User: I have a starting design, an 89-residue minibinder against the Clp R domain of the chaperone ClpB from Staphylococcus epidermidis.

Target: INQMTYAVQGALQKAVAYSKEYELQNIEVEALLKAAMNENDSLFKSILERANIDVDQLIKAYDNQLSHYPTVQGDNVQYGQYISAKTNELLDKAEKYMKSYEDEFISMEHILRAAIDTDETTQKWVGNKVEVIKEIITKVRGG

Starting design: SKPYEEMTPAEKKEFDRQHNLRLALRLEKILAMLIRLTQEMKIMKVKELRKNGKGEEIQAVKDKAAGLKKERRSLLKSARAQIAALRAM

The predicted pose of the binder on its target:
Amino acid sequence: INQMTYAVQGALQKAVAYSKEYELQNIEVEALLKAAMNENDSLFKSILERANIDVDQLIKAYDNQLSHYPTVQGDNVQYGQYISAKTNELLDKAEKYMKSYEDEFISMEHILRAAIDTDETTQKWVGNKVEVIKEIITKVRGG
Amino acid sequence: SKPYEEMTPAEKKEFDRQHNLRLALRLEKILAMLIRLTQEMKIMKVKELRKNGKGEEIQAVKDKAAGLKKERRSLLKSARAQIAALRAM
């Protein structure tokens, strides 16, 4: 059963593509978060912009992390062969937020809310604006 | 629940097996979803190209979708093999 919006599915598709681009065996959490930032008309990016987060620098921070993971070499290499523990943790948390909001689908605000809880890079750049982001998520949902 | 560093080697092996199985099952579901997404997007793109008189572009869209599905099916086969191996341990 498909429990994700098309936007989240698109971000996962691009995260798999980034694994190939960066030559990574794992689908890493920063690949998903970069993909979420770069979705067309990204709700993820929009919420961060409204909280005055420097989204260009955050994207660069995700890129920096992706560039430092071990790459894989060989004739029979499969990129994105595994999902990382951190990616799975983020998705588990996003599902918990979806359920707590009584939503039917994991959507971008759940991914962002999970990233604030679980992703060190996101936490660093969000800083003390967690409550502002929560308020913006509430507005988007009511709105 | 015992901290991982306090586990015996046998306990660590079983913990790691269960952890890796959960990850492989998640990946299997994601890959199946993405194969379905690729097919749906292909159908929508072909319909739009026909509506707009761009029929000469249809084969390229079909070829790209087929390539993506082939790559994803290969990854899906690997994930299913991993699941089977982890269950047999």
């Amino acid at each position: 059963i498909n429990q994700m919006t098309y936007a989240v599915q698109g971000a996962l598709q691009k995260a798999v593509a980034y694994s190939k681009e960066y030559e990574l065996q794992n689908i890493e959490v920063e690949a998903l978060l970069k993909a979420a930032m770069n979705e067309n008309d990204s709700l993820f990016k929009s919420i961060l912009e409204r909280a005055n987060i420097d989204v260009d620098q955050l994207i660069k921070a995700y890129d920096n992390q992706l560039s430092h993971y071990p790459t894989v070499q060989g004739d029979n290499v499969q990129y994105g062969q595994y999902i990382s523990a951190k990616t799975n943790e983020l998705l588990d948390k996003a599902e918990k937020y979806m359920k707590s909001y009584e939503d039917e689908f994991i959507s971008m605000e759940h991914i962002l809310r999970a990233a604030i809880d679980t992703d060190e890079t996101t936490q660093k750049w969000v800083g003390n604006k967690v409550e502002v982001i929560k308020e913006i998520i509430t507005k988007v949902r009511g709105g | 629940s015992k901290p991982y560093e306090e586990m015996t080697p046998a306990e660590k092996k079983e913990f790691d097996r269960q952890h890796n199985l959960r990850l492989a099952l998640r990946l299997e579901k994601i890959l199946a979803m993405l194969i379905r997404l690729t097919q749906e997007m292909k159908i929508m793109k072909v319909k739009e190209l026909r509506k707009n008189g761009k029929g000469e572009e249809i084969q390229a869209v079909k070829d790209k979708a087929a390539g993506l599905k082939k790559e994803r099916r290969s990854l899906l086969k690997s994930a299913r093999a991993q699941i089977a191996a982890l269950r047999a341990m």

How does it sit on the target?

Reply: It rests on the target through two helices. All structures and binding effects here are computed, not measured.

On the binder's first helix, Leu23 lies against target Ile83, Ala85 and Asn88, and Leu27 against target loop residues Tyr82 and Ile83. Between them, Arg26 hydrogen bonds to the target's Asn88, touches its Leu91 and forms a salt bridge with its Asp92. Further along, Met33 meets target Met4 and Gln9, Leu34 meets target Leu12 and Gln13, and Leu37 and Glu40 both reach target Tyr6.

On the second helix, Glu71 pairs with target Lys20, Arg72 hydrogen bonds to target Gln13, and Ser74, Leu75, Ser78 and Gln82 line the target loop from Gln78 to Tyr82. This design is our first reference, meaning the best design so far.

User: What does Leu27Ile do?

Reply: The modelled interaction gets much weaker, so Leu27 stays. The leucine sits against target Tyr82 and Ile83, while the mutant cannot be placed reliably on the target. Isoleucine is just as hydrophobic but branches closer to the backbone, which suggests that shape matters here.

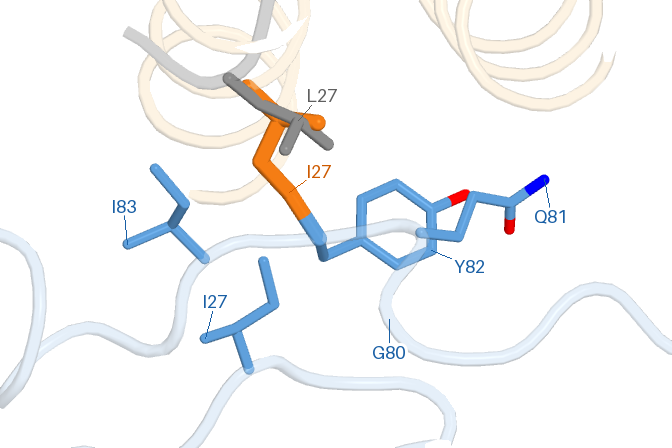
Leu27Ile, with the old side chain in gray, the new one in orange and target residues, including Tyr82 and Ile83, in blue. The close-ups each come from a single predicted structure, whose polar contacts are dashed; some don't hold up in repeat predictions, and the text doesn't count them.

User: And Leu27Asn?

Reply: It is predicted to weaken binding greatly, and the reference is unchanged. No dependable binding arrangement emerges, so there are no new contacts to inspect. A small polar amide is probably a poor substitute for leucine against the nonpolar surfaces of target Tyr82 and Ile83.

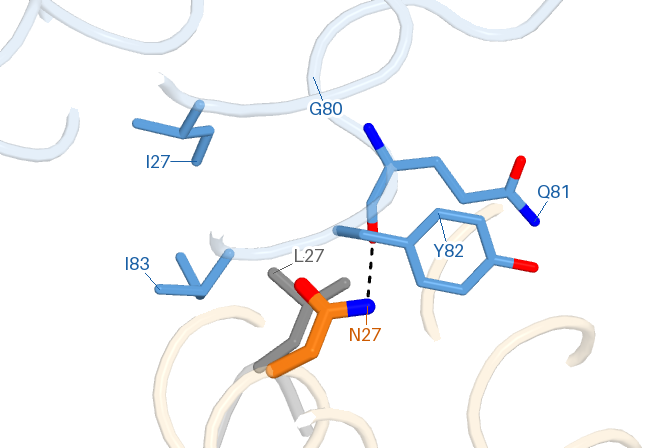
Leu27Asn beside target Gln81, Tyr82 and Ile83.

User: How does Ile30Val fare?

Reply: Predicted binding is about the same, and the reference keeps Ile30. Isoleucine only grazes target Leu12, Ile83 and Leu91, and valine is in similarly light contact with target Ile1 and Leu12. With such loose packing, a hydrophobic side chain one carbon smaller seems to cost little.

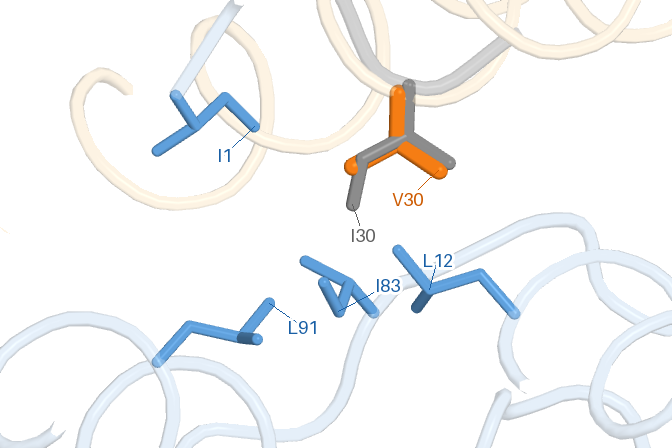
Ile30Val among target Ile1, Leu12, Ile83 and Leu91.

User: What about Leu23Ile?

Reply: This change is predicted to weaken binding and is dropped. Leucine touches target Ile83, Ala85 and Asn88, whereas isoleucine no longer reaches Ala85. A salt bridge appears between binder Arg22 and target Asp92, but it apparently does not make up for the poorer fit.

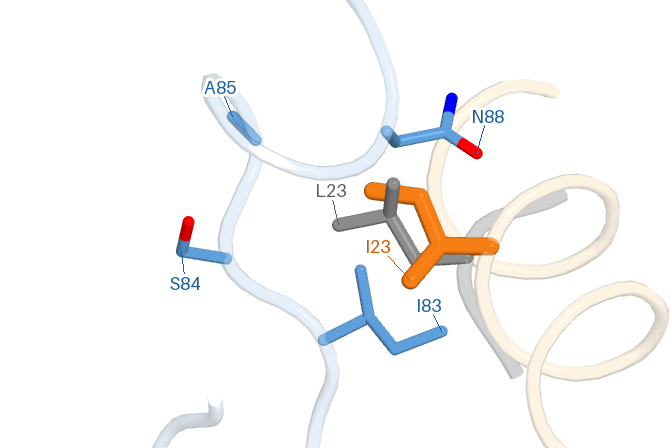
Leu23Ile next to target Ile83, Ala85 and Asn88.

User: What happens with Ser78Gly?

Reply: The modelled interaction gets stronger, and this mutant becomes the reference. Binder Ser78 hydrogen bonds to target Gln78, while glycine makes no lasting contact, so the contacts do not explain the gain. Removing the side chain might give the target loop more room, but that is conjecture.

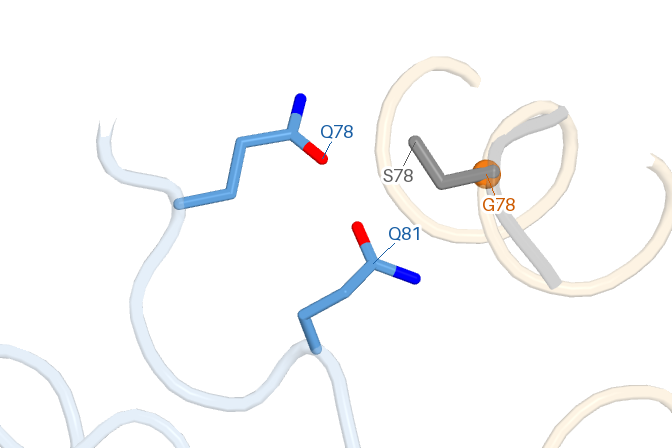
The binder's Ser78Gly change near target Gln78 and Gln81.

User: How does Leu37Tyr compare with that reference?

Reply: It is predicted to strengthen binding, and is carried forward with Gly78. Leucine contacts target Tyr6 and Gln9. Tyrosine keeps those and extends to target Gly10 and Gln13, while binder Met41 comes to rest on target Tyr6. A glycine leaves an open patch on a helix surface, and the broad aromatic ring plausibly covers it better.

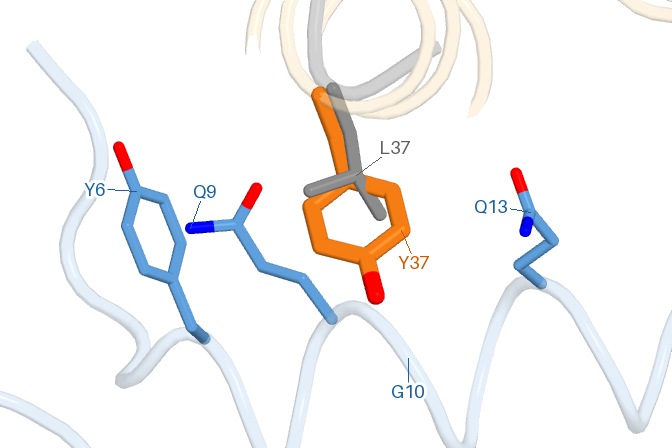
Leu37Tyr alongside target Tyr6, Gln9, Gly10 and Gln13.

User: What does Leu27Arg give?

Reply: A far weaker modelled interaction, so the leucine remains. In the current reference it lies against target Gln81, Tyr82 and Ile83. Arginine still touches Tyr82 and hydrogen bonds to the backbone of Gln81, but gives up Ile83. Binder Leu23 also loses target Ile83 and Ala85, and binder Leu34 loses target Leu12.

There are gains, as binder Ile30 meets target Ile83 and binder Arg72 recovers a hydrogen bond to target Gln13. Even so, the long charged side chain appears to disturb more valuable hydrophobic packing.

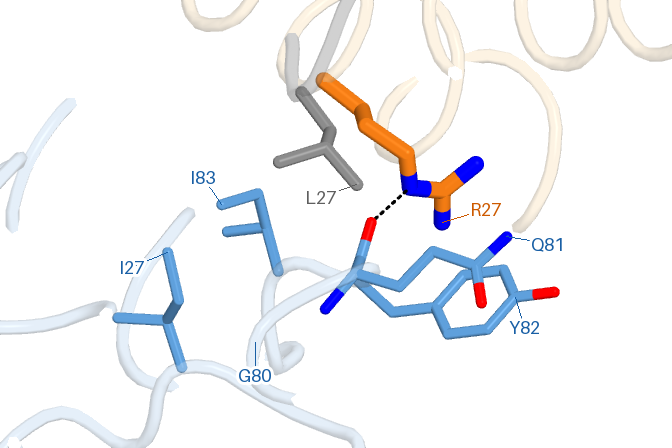
Leu27Arg with target Gln81, Tyr82 and Ile83.

User: And Arg72Asn?

Reply: The modelled interaction gets stronger, so Asn72 joins Gly78 and Tyr37 in the reference. Going into this change, Arg72 leans on target Val16 and lacks its starting hydrogen bond to target Gln13. Asparagine makes that bond, perhaps because its short amide is better placed to meet the glutamine.

Elsewhere, binder Leu34 adds contact with target Gln9 and binder Ser74 gains a backbone hydrogen bond to target Gln78, while binder Tyr37 lets go of target Gln13. The benefit may come partly from this wider resettling.

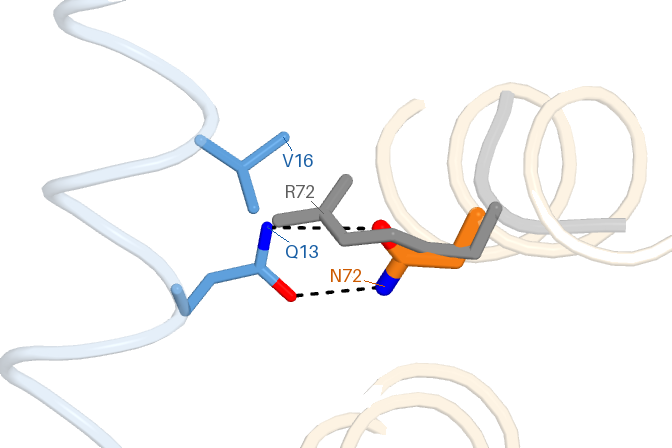
Arg72Asn near target Gln13 and Val16.

User: What is the effect of Leu34Tyr?

Reply: It is predicted to weaken binding severely, and is not kept. Leu34 nestles against target Gln9, Leu12 and Gln13, but the mutant has no trustworthy placement. The likely reason is that this spot has too little room for a ring, even though the same substitution suits binder position 37, a helical turn away.

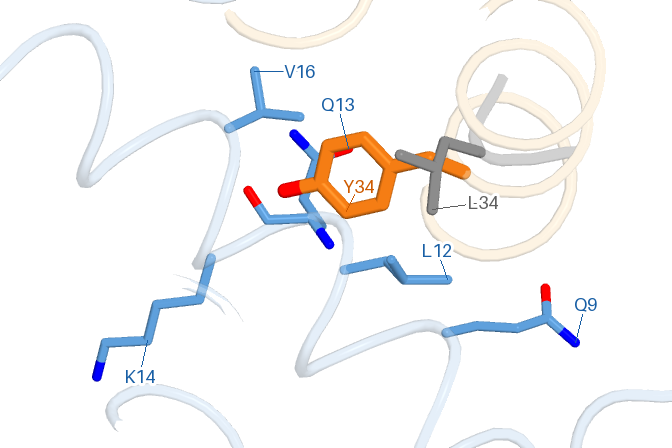
Leu34Tyr laid onto the reference's pose, with target Gln9, Leu12, Gln13 and Val16.

User: How about Ser74His?

Reply: The modelled interaction is essentially unchanged, and Ser74 stays. Serine's hydrogen bonds to target Gln78, including the backbone one, give way to histidine packing against the same residue. The two ways of meeting this glutamine seem to be worth about the same.

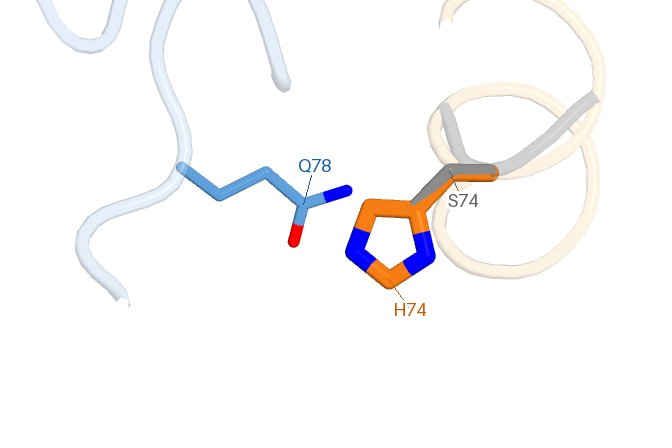
Ser74His beside target Gln78.

User: What does Ile30Lys do?

Reply: Predicted binding becomes much weaker, so Ile30 is retained. In this reference the isoleucine rests on target Leu12, and with lysine the binder finds no convincing position. Since valine is tolerated, the trouble is probably a long, charged side chain entering hydrophobic surroundings.

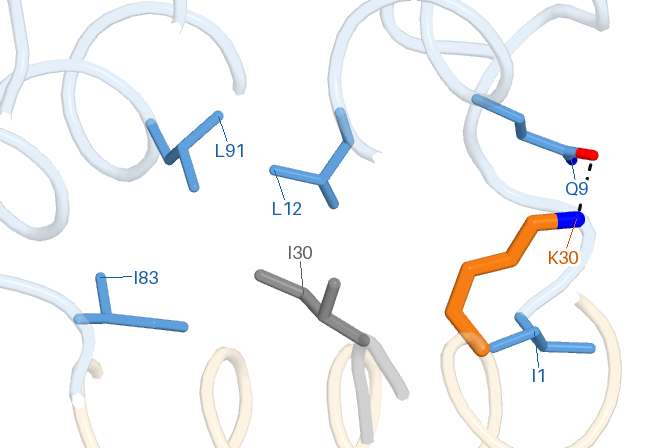
Ile30Lys among target Ile1, Gln9, Leu12, Ile83 and Leu91.

User: And Lys29Glu?

Reply: Predicted binding holds about level, and the reference stands. Lysine touches target Ile1, whereas glutamate hydrogen bonds to that residue's backbone. Binder Arg26 also loses a salt bridge that it makes with target Glu95 in the reference. Either these effects offset each other or neither matters much.

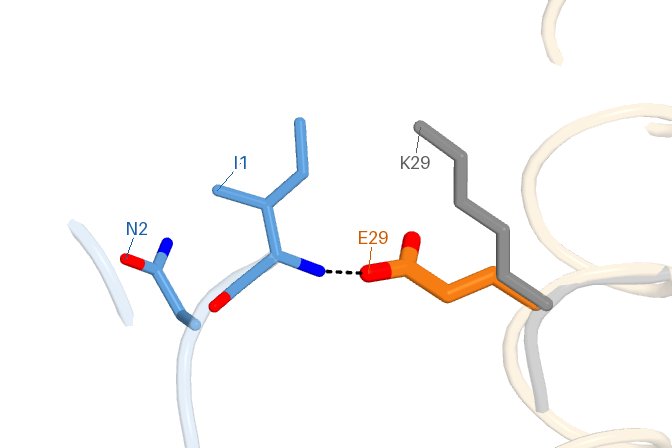
Lys29Glu near target Ile1 and Asn2.

User: What about Lys29Met?

Reply: There is no appreciable change in the modelled interaction, so Lys29 stays. Contact shifts from target Ile1 to target Asn2, and the bridge from binder Arg26 to target Glu95 is again lost. This suggests that neither that bridge nor a charge at binder position 29 is essential.

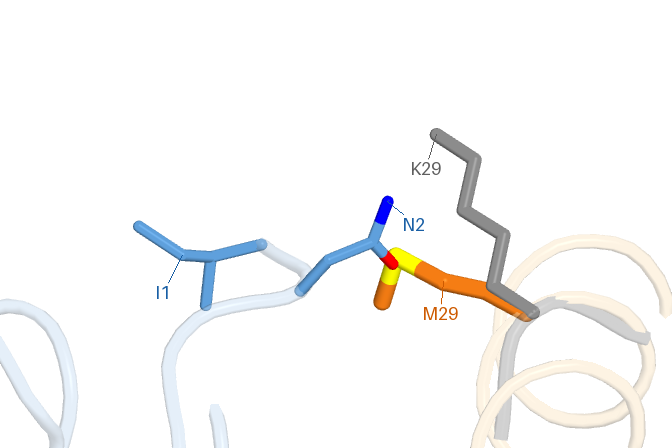
Lys29Met with target Ile1 and Asn2.

User: How does Leu34Glu fare?

Reply: The modelled interaction gets far weaker, and the change is discarded. Glutamate keeps leucine's contacts with target Gln9 and Gln13 but loses target Leu12, as does binder Ile30. The hydrogen bond from binder Asn72 to target Gln13 goes too, along with the backbone bond from binder Ser74 to target Gln78, although binder Tyr37 regains target Gln13.

A carboxylate is costly to remove from water and probably cannot replace leucine against a nonpolar partner. Taken with the tyrosine mutant, this points to a need for both moderate size and hydrophobicity.

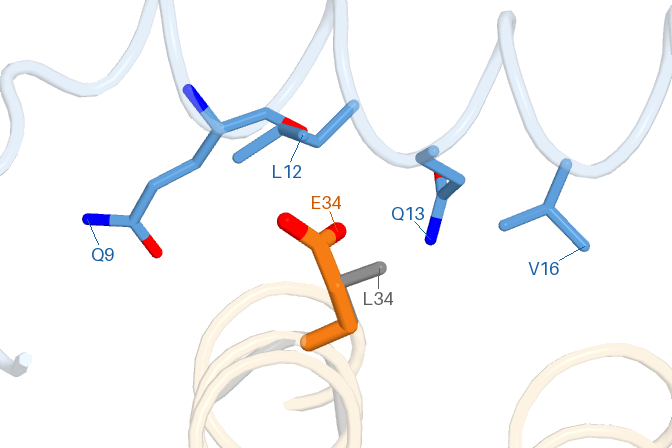
Leu34Glu facing target Gln9, Leu12, Gln13 and Val16.

User: What happens with Lys29Arg?

Reply: It leaves predicted binding much as it is, and is not adopted. Arginine keeps the positive charge but loses lysine's contact with target Ile1 and finds no stable partner on the target. With acidic, neutral and basic replacements all tolerated, this position seems to contribute little.

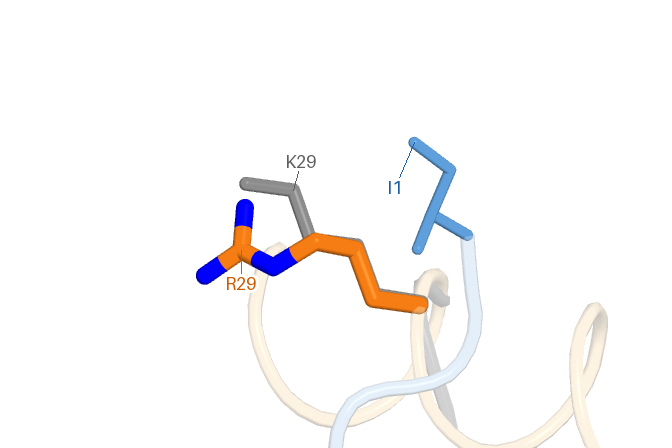
Lys29Arg near target Ile1.

User: And Thr38Ser?

Reply: The modelled interaction is about equally strong, so the reference keeps Thr38. Threonine hydrogen bonds to target Gln13, and serine has no persistent target contact. The bond may add little because water can satisfy the same polar groups.

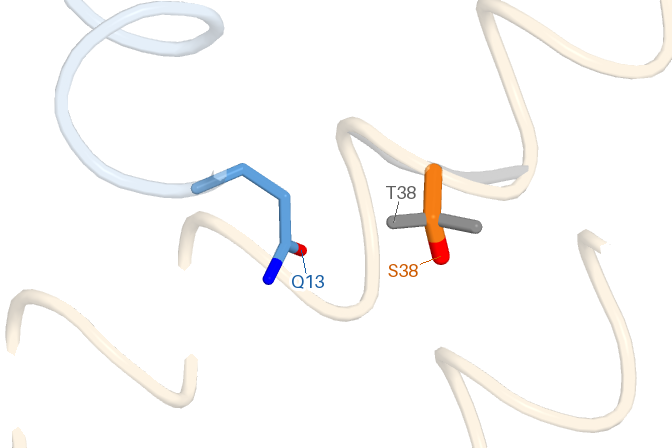
Thr38Ser beside target Gln13.

User: What does Ala79His do?

Reply: It is predicted to weaken binding sharply, and Ala79 remains. Alanine just brushes target Gln81. Histidine hydrogen bonds to that residue's backbone, but binder Ile30 loses its packing against target Leu12. The larger side chain may push the binder out of its seat, at a cost the new bond cannot repay.

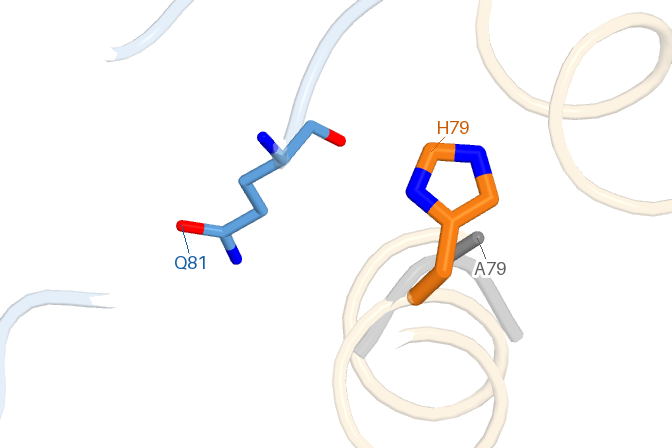
Ala79His next to target Gln81.

User: Which design comes out best overall?

Reply: The one carrying Leu37Tyr/Arg72Asn/Ser78Gly. Its modelled interaction is far stronger than the starting design's, and its interface is predicted with confidence.

Final design: SKPYEEMTPAEKKEFDRQHNLRLALRLEKILAMLIRYTQEMKIMKVKELRKNGKGEEIQAVKDKAAGLKKENRSLLKGARAQIAALRAM

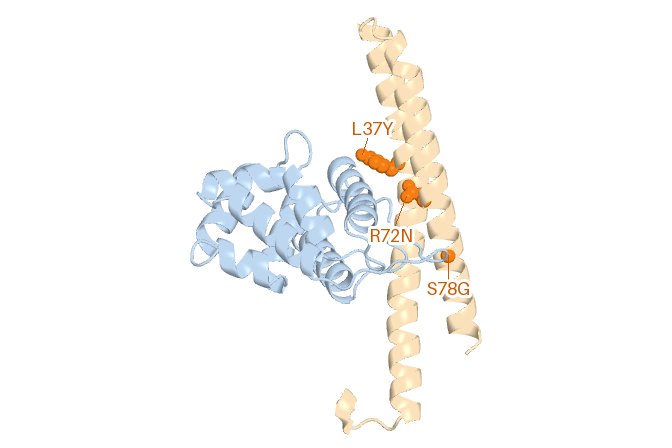
The whole final complex, with the target in pale blue, the binder in pale orange and Leu37Tyr/Arg72Asn/Ser78Gly as orange spheres.

User: So what does this target want from a binder?

Reply: The predictions favor a closely fitted hydrophobic stripe on the binder's first helix. That means leucine at 23 and 27 against the target surface around Tyr82, Ile83 and Ala85, isoleucine or valine at 30 near target Leu12, and leucine at 34 against target Leu12 and Gln13. At binder position 37 they favor tyrosine, which spans target Tyr6, Gln9 and Gly10.

On the second helix they favor compact residues: asparagine at 72 to hydrogen bond with target Gln13, glycine at 78, and alanine over histidine at 79. Binder positions 29, 38 and 74 tolerate the changes tried. Binder Arg26, Glu40 and Glu71 keep polar contacts with target Asp92, Tyr6 and Lys20 respectively, though no mutant tests their worth directly.

The predictions argue against charge at binder positions 27, 30 and 34, a polar amide at 27, isoleucine in place of leucine at 23 or 27, and bulky rings at 34 or 79. An extra hydrogen bond or salt bridge appears to be a poor trade when it costs packing along the hydrophobic stripe.